# Substitutions in a minibinder against a Kribbella sigma-70 region 4 protein

A tryptophan, with a leucine on one side and an aspartate on the other, marked the binding site on the target, an RNA polymerase sigma-70 region 4 domain-containing protein from Kribbella. The binder was a helical miniprotein of 93 residues. All structures and binding outcomes reported here were computed, and none was measured.

Target sequence: MSYDRALVEHLLPTLWDPGAVYGVPVPTAPPADMPKGSTNKKEGNVLFAHLADIRAGWFETDLTDNERRALLLRFGLDWTESEIATNQGTSQSRISVRLYTGVGKIVAQLNGGEFVEDAA

Starting binder sequence: DRRADRRRLERLRREFLNAKGRRDLIALFFELIFVLVRLLRRRVRHHGRREKRRPFAEQFVKTFEPIERAESPEDIRKAILPFFEKIKKARRQ

Structure prediction before any mutation:
Amino acid sequence: MSYDRALVEHLLPTLWDPGAVYGVPVPTAPPADMPKGSTNKKEGNVLFAHLADIRAGWFETDLTDNERRALLLRFGLDWTESEIATNQGTSQSRISVRLYTGVGKIVAQLNGGEFVEDAA
Amino acid sequence: DRRADRRRLERLRREFLNAKGRRDLIALFFELIFVLVRLLRRRVRHHGRREKRRPFAEQFVKTFEPIERAESPEDIRKAILPFFEKIKKARRQ
């Protein structure tokens, strides 16, 4: 399965907030806590694979400390790029590049080192 | 869930005591913060309430600044130790 930037950006918040799974593109389903009357196990298995993969990507990708900090503030603590820039004494455009680079590294890691450009 | 996070925190404490290098200690710090943010968001129970998380985010940034400047692993350990004490207090809930 291949990952692109949009998917990774949707998955990153789920590392810290189970409710963020509702923002992940179809065929996302609620976490496994929810009982289901009909079988949808193939779609649920894809979601669990995505959640496992983003966790592995977060921990295994060789992010710089600055990239990891920016990603955590942006996706884990919901700071805007402007707020991160102010706090770190730099410009919003530098934070935007830092986030873009960090997400790109995660995308490459999840694709086995093969980067997939956004289709749209 | 809470049980898995508790087990991870116990593992992190052991690894923190055994880690020798700057890189390993910084990685453990990010892993600790990863768990603490999950616990914080679960406790608040309100999706998207940033203002409740801002003091933690500011503490994280303030703790990381001296870690970046630290010359010895001991200084890094001193900066991180207060986060383990927060976990001990939080377990009363």

In the starting model, the binder's second helix lay across target Leu15, Trp16, Phe59 and Leu72. Its third helix ran from target Asp78 and Glu83, past Leu77 and Leu73, to Arg69. Each design was made from the baseline, the best sequence up to that point, and compared with it.

## The surface around target Asp78 and Trp79

In simulations of the complex, the R53S variant was predicted to bind far less favorably than the baseline. Binder Arg53, in the third helix, had rested against target Leu77 and formed a salt bridge with Asp78. Serine has neither the reach nor the charge to do the same, which may explain the loss. The variant could not be placed reliably on the target, and it was discarded.

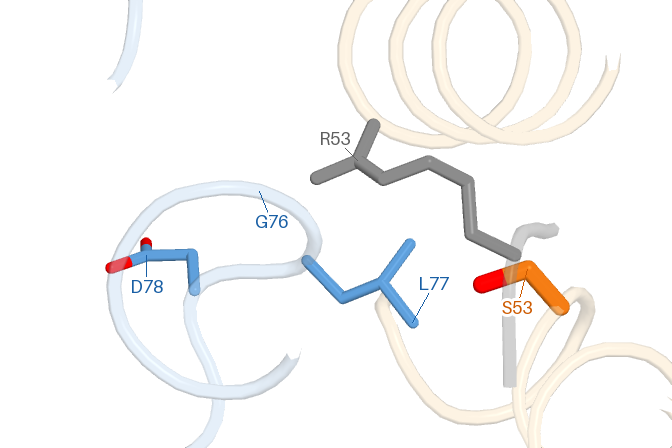
R53S near target Gly76, Leu77 and Asp78, with the old side chain in gray, the new one in orange and target residues in blue. These views use one predicted model apiece and draw its polar contacts as dashes; the text follows the consensus of the predictions, so the two can differ.

Predicted binding was also severely impaired by R53V, and the binder's position was again uncertain. Valine offers a hydrophobic surface that might suit target Leu77, but it cannot pair with Asp78. Together with the serine result, this suggested that the position needed length, positive charge or both. Arg53 stayed.

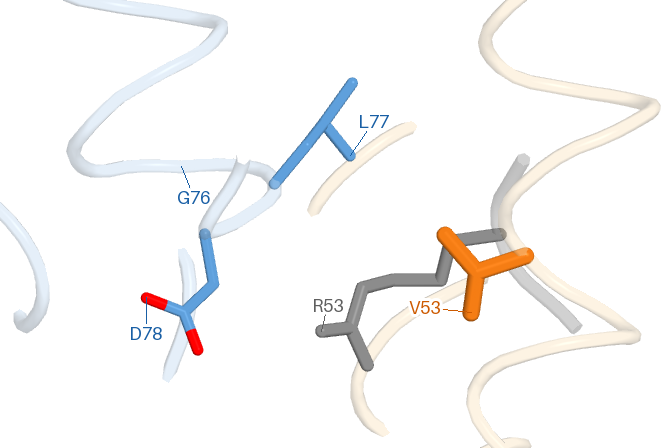
R53V beside target Gly76, Leu77 and Asp78.

R41N, in the binder's second helix, was predicted to favor binding. Arg41 had touched target Trp16 and Asp17, formed salt bridges with Asp17 and Asp78, and hydrogen-bonded to the Gly76 backbone. Asn41 gave these up for a hydrogen bond to the Trp16 backbone.

Other binder residues took over, as Arg49 paired with target Asp17 and Arg53 bonded to the Gly76 backbone. Binder Phe30 traded target Asp65 for Leu72, while Phe34 lost Trp16 and Trp58. The shorter, neutral side chain may have relieved crowding among arginines while leaving the target's acids paired. This design became the baseline.

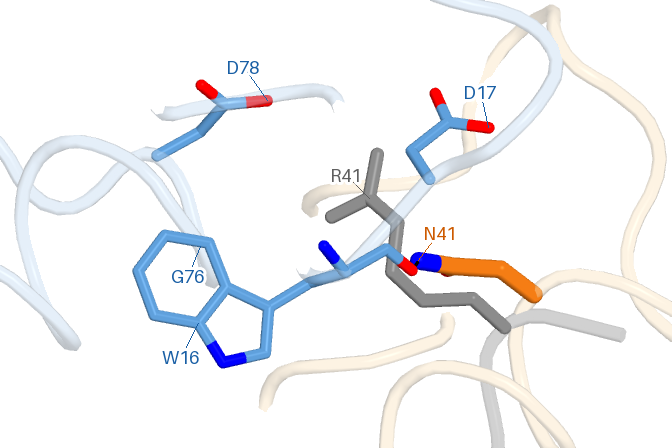
R41N among target Trp16, Asp17, Gly76 and Asp78.

E58D likely left complex formation unaffected. Binder Glu58, in the third helix, only grazed target Trp79, and the shorter aspartate did the same. Binder Arg53 gained a hydrogen bond to the target Leu77 backbone without evident benefit. A conservative change at so marginal a contact apparently mattered little, and it was not kept.

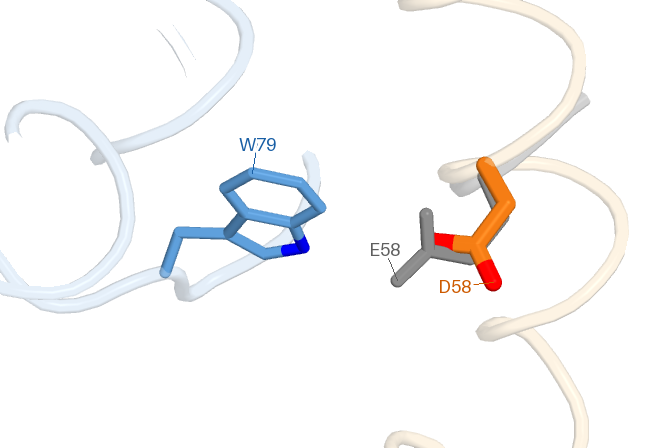
E58D next to target Trp79.

## From target Trp16 to Arg69

The R23F/R38Y variant was computed to bind much less favorably than the baseline. Both positions lay in the binder's second helix. Arg23 had brushed target Asp62, whereas Phe23 made no lasting contact. Arg38 had leaned on target Trp16 and hydrogen-bonded to the Leu15 backbone, although it sat near the like charge of Arg55.

Tyr38 lay against Trp16 and Pro18 without that hydrogen bond, and binder Phe34 regained Trp16. The added aromatic contact evidently did not compensate, but the loss could not be assigned to either substitution. Neither was retained.

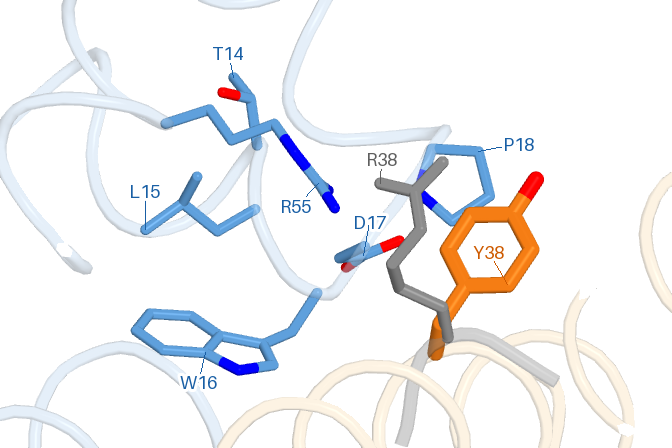
R38Y with target Thr14, Leu15, Trp16, Asp17, Pro18 and Arg55.

For F30M/F34L, modelled binding was strongly impaired. Binder Phe30 had covered target Arg68, Arg69 and Leu72, while Met30 only skimmed Trp58, Arg68 and Leu72. One helical turn along, Leu34 kept the contacts of Phe34 with target Leu15 and Phe59 and exchanged Arg55 for Trp16.

New salt bridges, from binder Arg22 to target Asp65 and from binder Glu31 to target Arg55, did not rescue the design. The looser fit at position 30 was a plausible cause, since methionine lacks a broad, flat face, but the pair did not isolate it. The baseline stood.

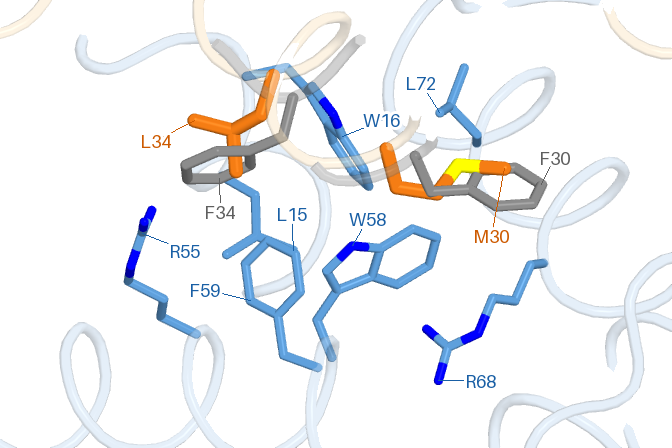
F30M and F34L against target Leu15, Trp16, Arg55, Trp58, Phe59, Arg68 and Leu72.

F64P was predicted to disfavor binding strongly. Binder Phe64 had rested on target Arg69, and the proline variant gave no dependable model of the complex. Proline lacks the backbone hydrogen that a helix uses for its internal bonds, so it may have distorted the third helix. It was not carried forward.

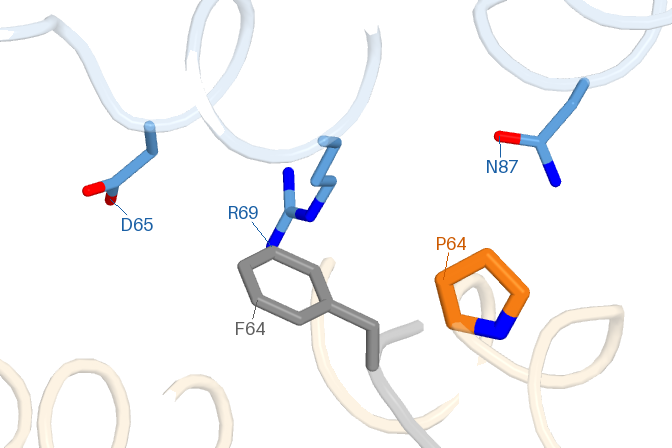
F64P near target Asp65, Arg69 and Asn87.

R23H likely had little effect on complex formation. The faint contact of binder Arg23 with target Asp62 disappeared, and histidine formed no persistent replacement. Arginine therefore seemed dispensable here, although this did not establish that phenylalanine had been harmless. The baseline was unchanged.

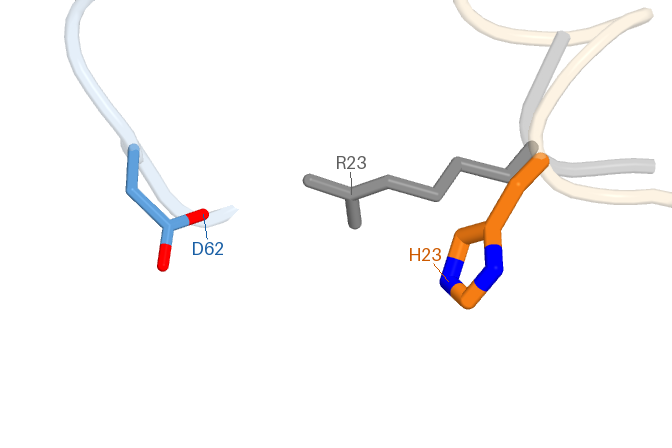
R23H near target Asp62.

In the modelled complex, F34L/R38Y bound less favorably than the baseline. Leu34 again met target Leu15, Trp16 and Phe59. Tyr38 lay on Trp16 and Pro18, and its backbone hydrogen-bonded to that of Trp16, but the bond from Arg38 to Leu15 was gone. Binder Asn41 gained contact with target Asp17.

Both designs containing Tyr38 had fared poorly in the predictions. This cast suspicion on the loss of arginine, although R38Y was not tested alone. The pair was dropped.

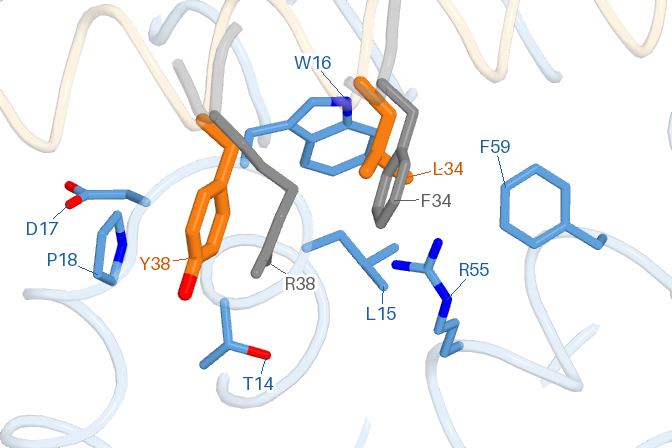
F34L and R38Y with target Thr14, Leu15, Trp16, Asp17, Pro18, Arg55 and Phe59.

## The binder's loop and third helix

Computed binding was impaired by H46F. Binder His46, in the loop between the second and third helices, had lightly touched target Gly19, and phenylalanine found no stable partner. Farther away, binder Phe34 gained target Trp16 while Phe30 lost Leu72. The local contacts did not explain the result, though a small shift of the second helix may have contributed. His46 was kept.

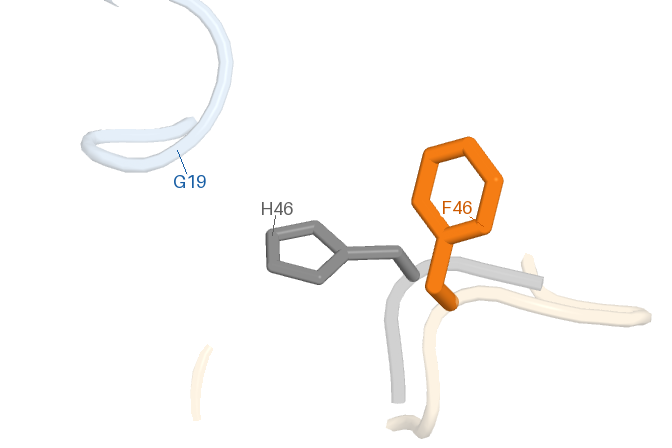
H46F near target Gly19.

F64N had a roughly neutral influence on predicted binding. Like Phe64, Asn64 lay against target Arg69, and it added a hydrogen bond to that residue. Binder Thr63 also bonded to Arg69, and binder Arg53 to the target Leu77 backbone, while binder Glu68 lost its salt bridge with Arg69.

Polar contacts apparently made up for the ring, which suggested that proline had been penalized mainly for its effect on the backbone. The substitution was not adopted.

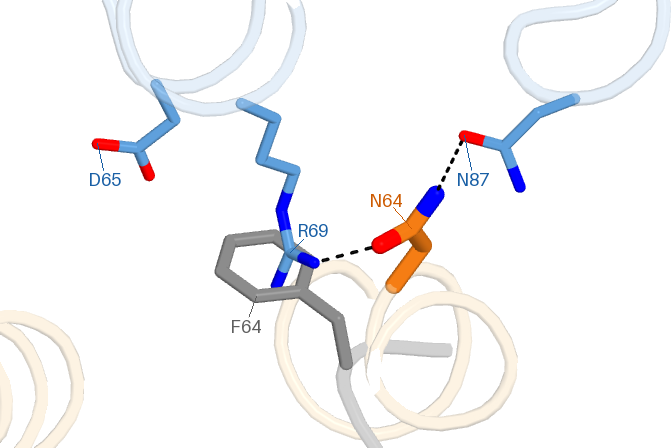
F64N near target Asp65, Arg69 and Asn87.

F60V likely left complex formation about as favorable as before. Binder Phe60 had spanned target Arg69, Leu72 and Leu73, whereas valine only just reached Leu72. Binder Arg53 again gained a bond to the target Leu77 backbone. The contacts did not readily explain why so much packing could be spared. Phe60 remained in the baseline.

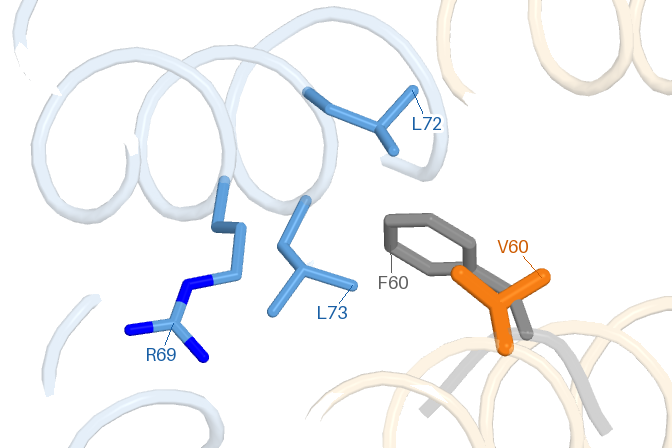
F60V facing target Arg69, Leu72 and Leu73.

## The hydrophobic patch and its charged borders

Simulated binding of F34I/N41S was far less favorable than that of the baseline. Binder Phe34 had contacted target Leu15, Arg55 and Phe59, and Asn41 had bonded to the Trp16 backbone. The variant had no trustworthy placement from which to read new contacts.

Isoleucine branches close to the backbone and may have fitted poorly, while serine may have been too short for the hydrogen bond. Either or both could have been responsible, and neither was kept.

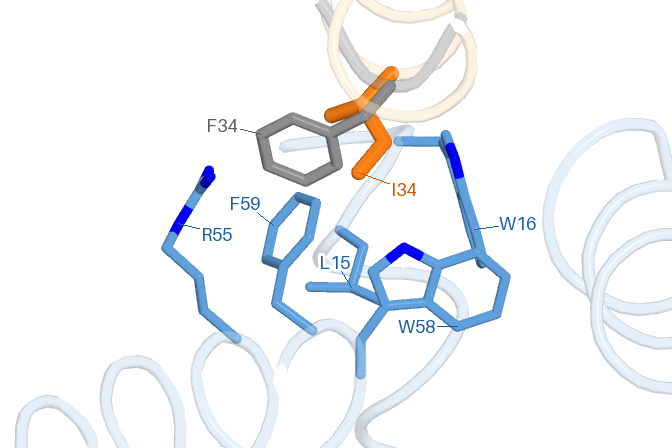
F34I with target Leu15, Trp16, Arg55, Trp58 and Phe59.

Predicted binding was improved in the R53K/E68D variant. Both third-helix substitutions preserved charge. Lys53 kept the salt bridge with target Asp78 but gave up the contacts of arginine with Leu77 and the Gly76 backbone. Asp68 kept the salt bridge with target Arg69. Elsewhere, binder Asn41 gained target Asp17, Ala57 gained Leu77, and Phe60 lost Arg69.

The smaller side chains may have let the helix settle differently, but neither could be credited alone. The result did suggest that the Asp78 pairing mattered more than the other contacts of Arg53. This design became the baseline.

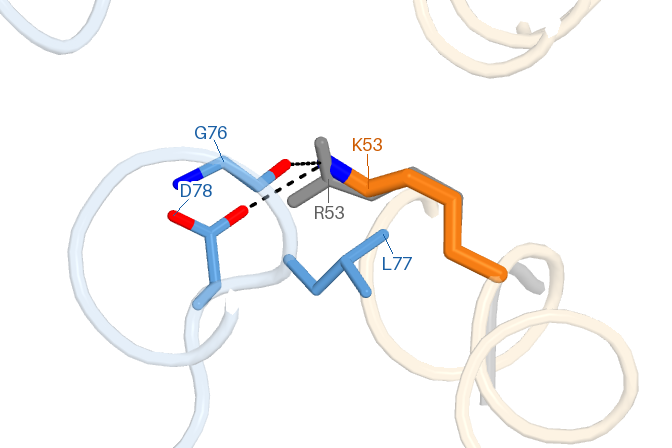
R53K beside target Gly76, Leu77 and Asp78.

R42V, in the binder's second helix, was predicted to disfavor binding markedly. Arg42 had made only glancing contact with target Pro18, and valine made none that persisted. So small a change in contacts did not account for the effect. Valine's weaker preference for helices, or the loss of positive charge near an acidic surface, may have contributed. Arg42 stayed.

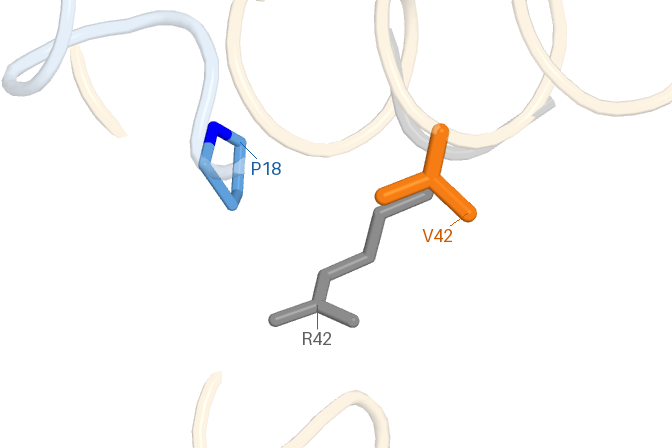
R42V near target Pro18.

I33Y likely hindered complex formation severely. Binder Ile33 had sat against target Leu72, and with tyrosine the binder could not be positioned with any certainty. The larger ring and its polar hydroxyl probably did not fit this hydrophobic contact. The substitution was discarded.

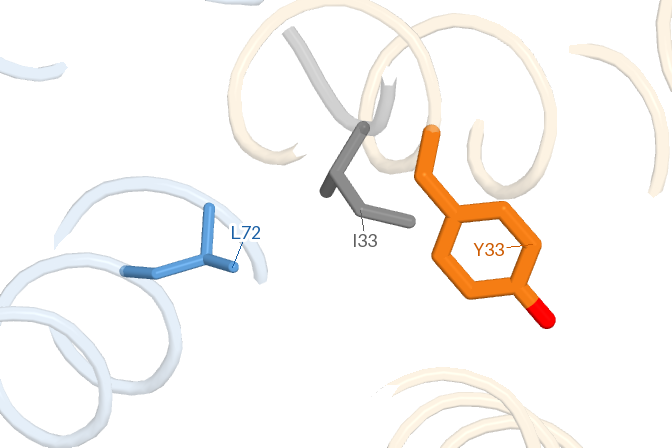
I33Y facing target Leu72.

With F34L alone, the binder was predicted to bind more favorably than the baseline. Leucine kept target Leu15 and Phe59 and reached Trp16 in place of Arg55. Binder Arg38 gained a hydrogen bond to the target Thr14 backbone, although binder Asp68 moved near the like charge of target Asp65.

The smaller side chain may have nested better among the hydrophobic residues. The earlier losses with Leu34 thus pointed toward F30M and R38Y, with the caveat that the baseline had since changed. F34L was carried forward.

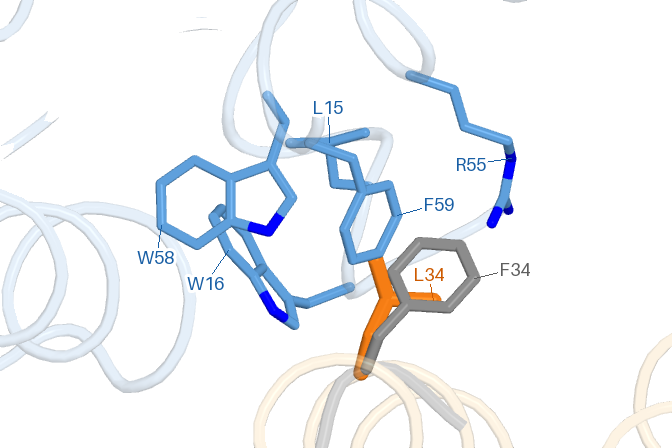
F34L among target Leu15, Trp16, Arg55, Trp58 and Phe59.

Modelled binding was greatly impaired by K53I. The salt bridge from binder Lys53 to target Asp78 vanished, and isoleucine made only slight contact with Leu77. Binder Phe64 lost target Leu73, and easing the repulsion between binder Asp68 and target Asp65 did not compensate. As with serine and valine, the result was consistent with a need for a long, positive side chain. Lys53 was retained.

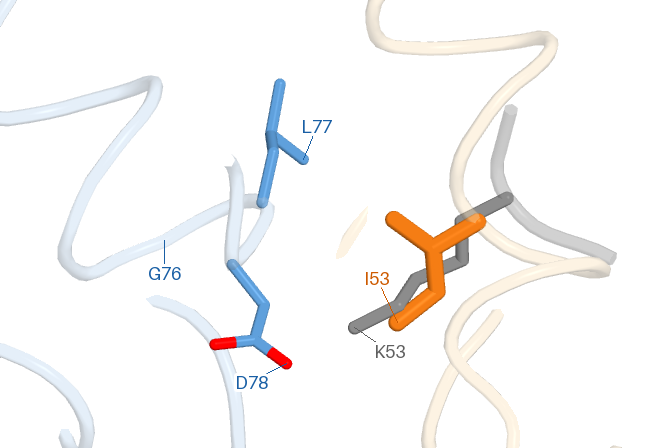
K53I beside target Gly76, Leu77 and Asp78.

## What the target favored

The best design overall carried F34L/R41N/R53K/E68D. It was predicted to bind far more favorably than the starting sequence, and its interface was modelled with confidence.

Best binder sequence: DRRADRRRLERLRREFLNAKGRRDLIALFFELILVLVRLLNRRVRHHGRREKKRPFAEQFVKTFEPIDRAESPEDIRKAILPFFEKIKKARRQ

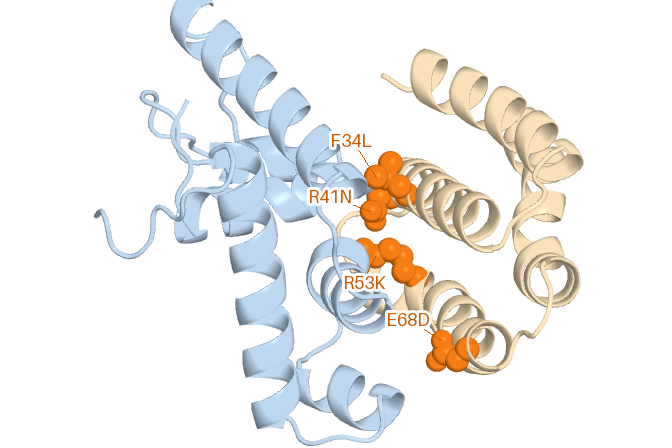
The whole final complex, with the target in pale blue, the binder in pale orange and side chains that differ from the start as orange spheres.

The predictions favored a closely fitted hydrophobic center on the binder's second helix. Leucine at position 34 suited target Leu15, Trp16 and Phe59, and Ile33 suited Leu72. Phe30 appeared worth keeping against target Arg68 and Leu72, although it was changed only in a pair. Beside target Trp16, the models favored backbone hydrogen bonds from asparagine at position 41 and, less certainly, arginine at 38.

At the acidic border, the clearest preference was for lysine or arginine at binder position 53, paired with target Asp78. Binder Arg49, Arg50 and Arg54 formed further salt bridges with target Asp17 and Glu83 but were not varied. An acid at binder position 68 paired with target Arg69. Positions 60 and 64 were more tolerant, accepting valine and asparagine respectively without predicted gain.

The predictions argued against uncharged residues at binder position 53, tyrosine at 33, proline at 64 and probably tyrosine at 38. They also disfavored valine at 42 and phenylalanine at 46, so a residue with little target contact was not necessarily safe to replace.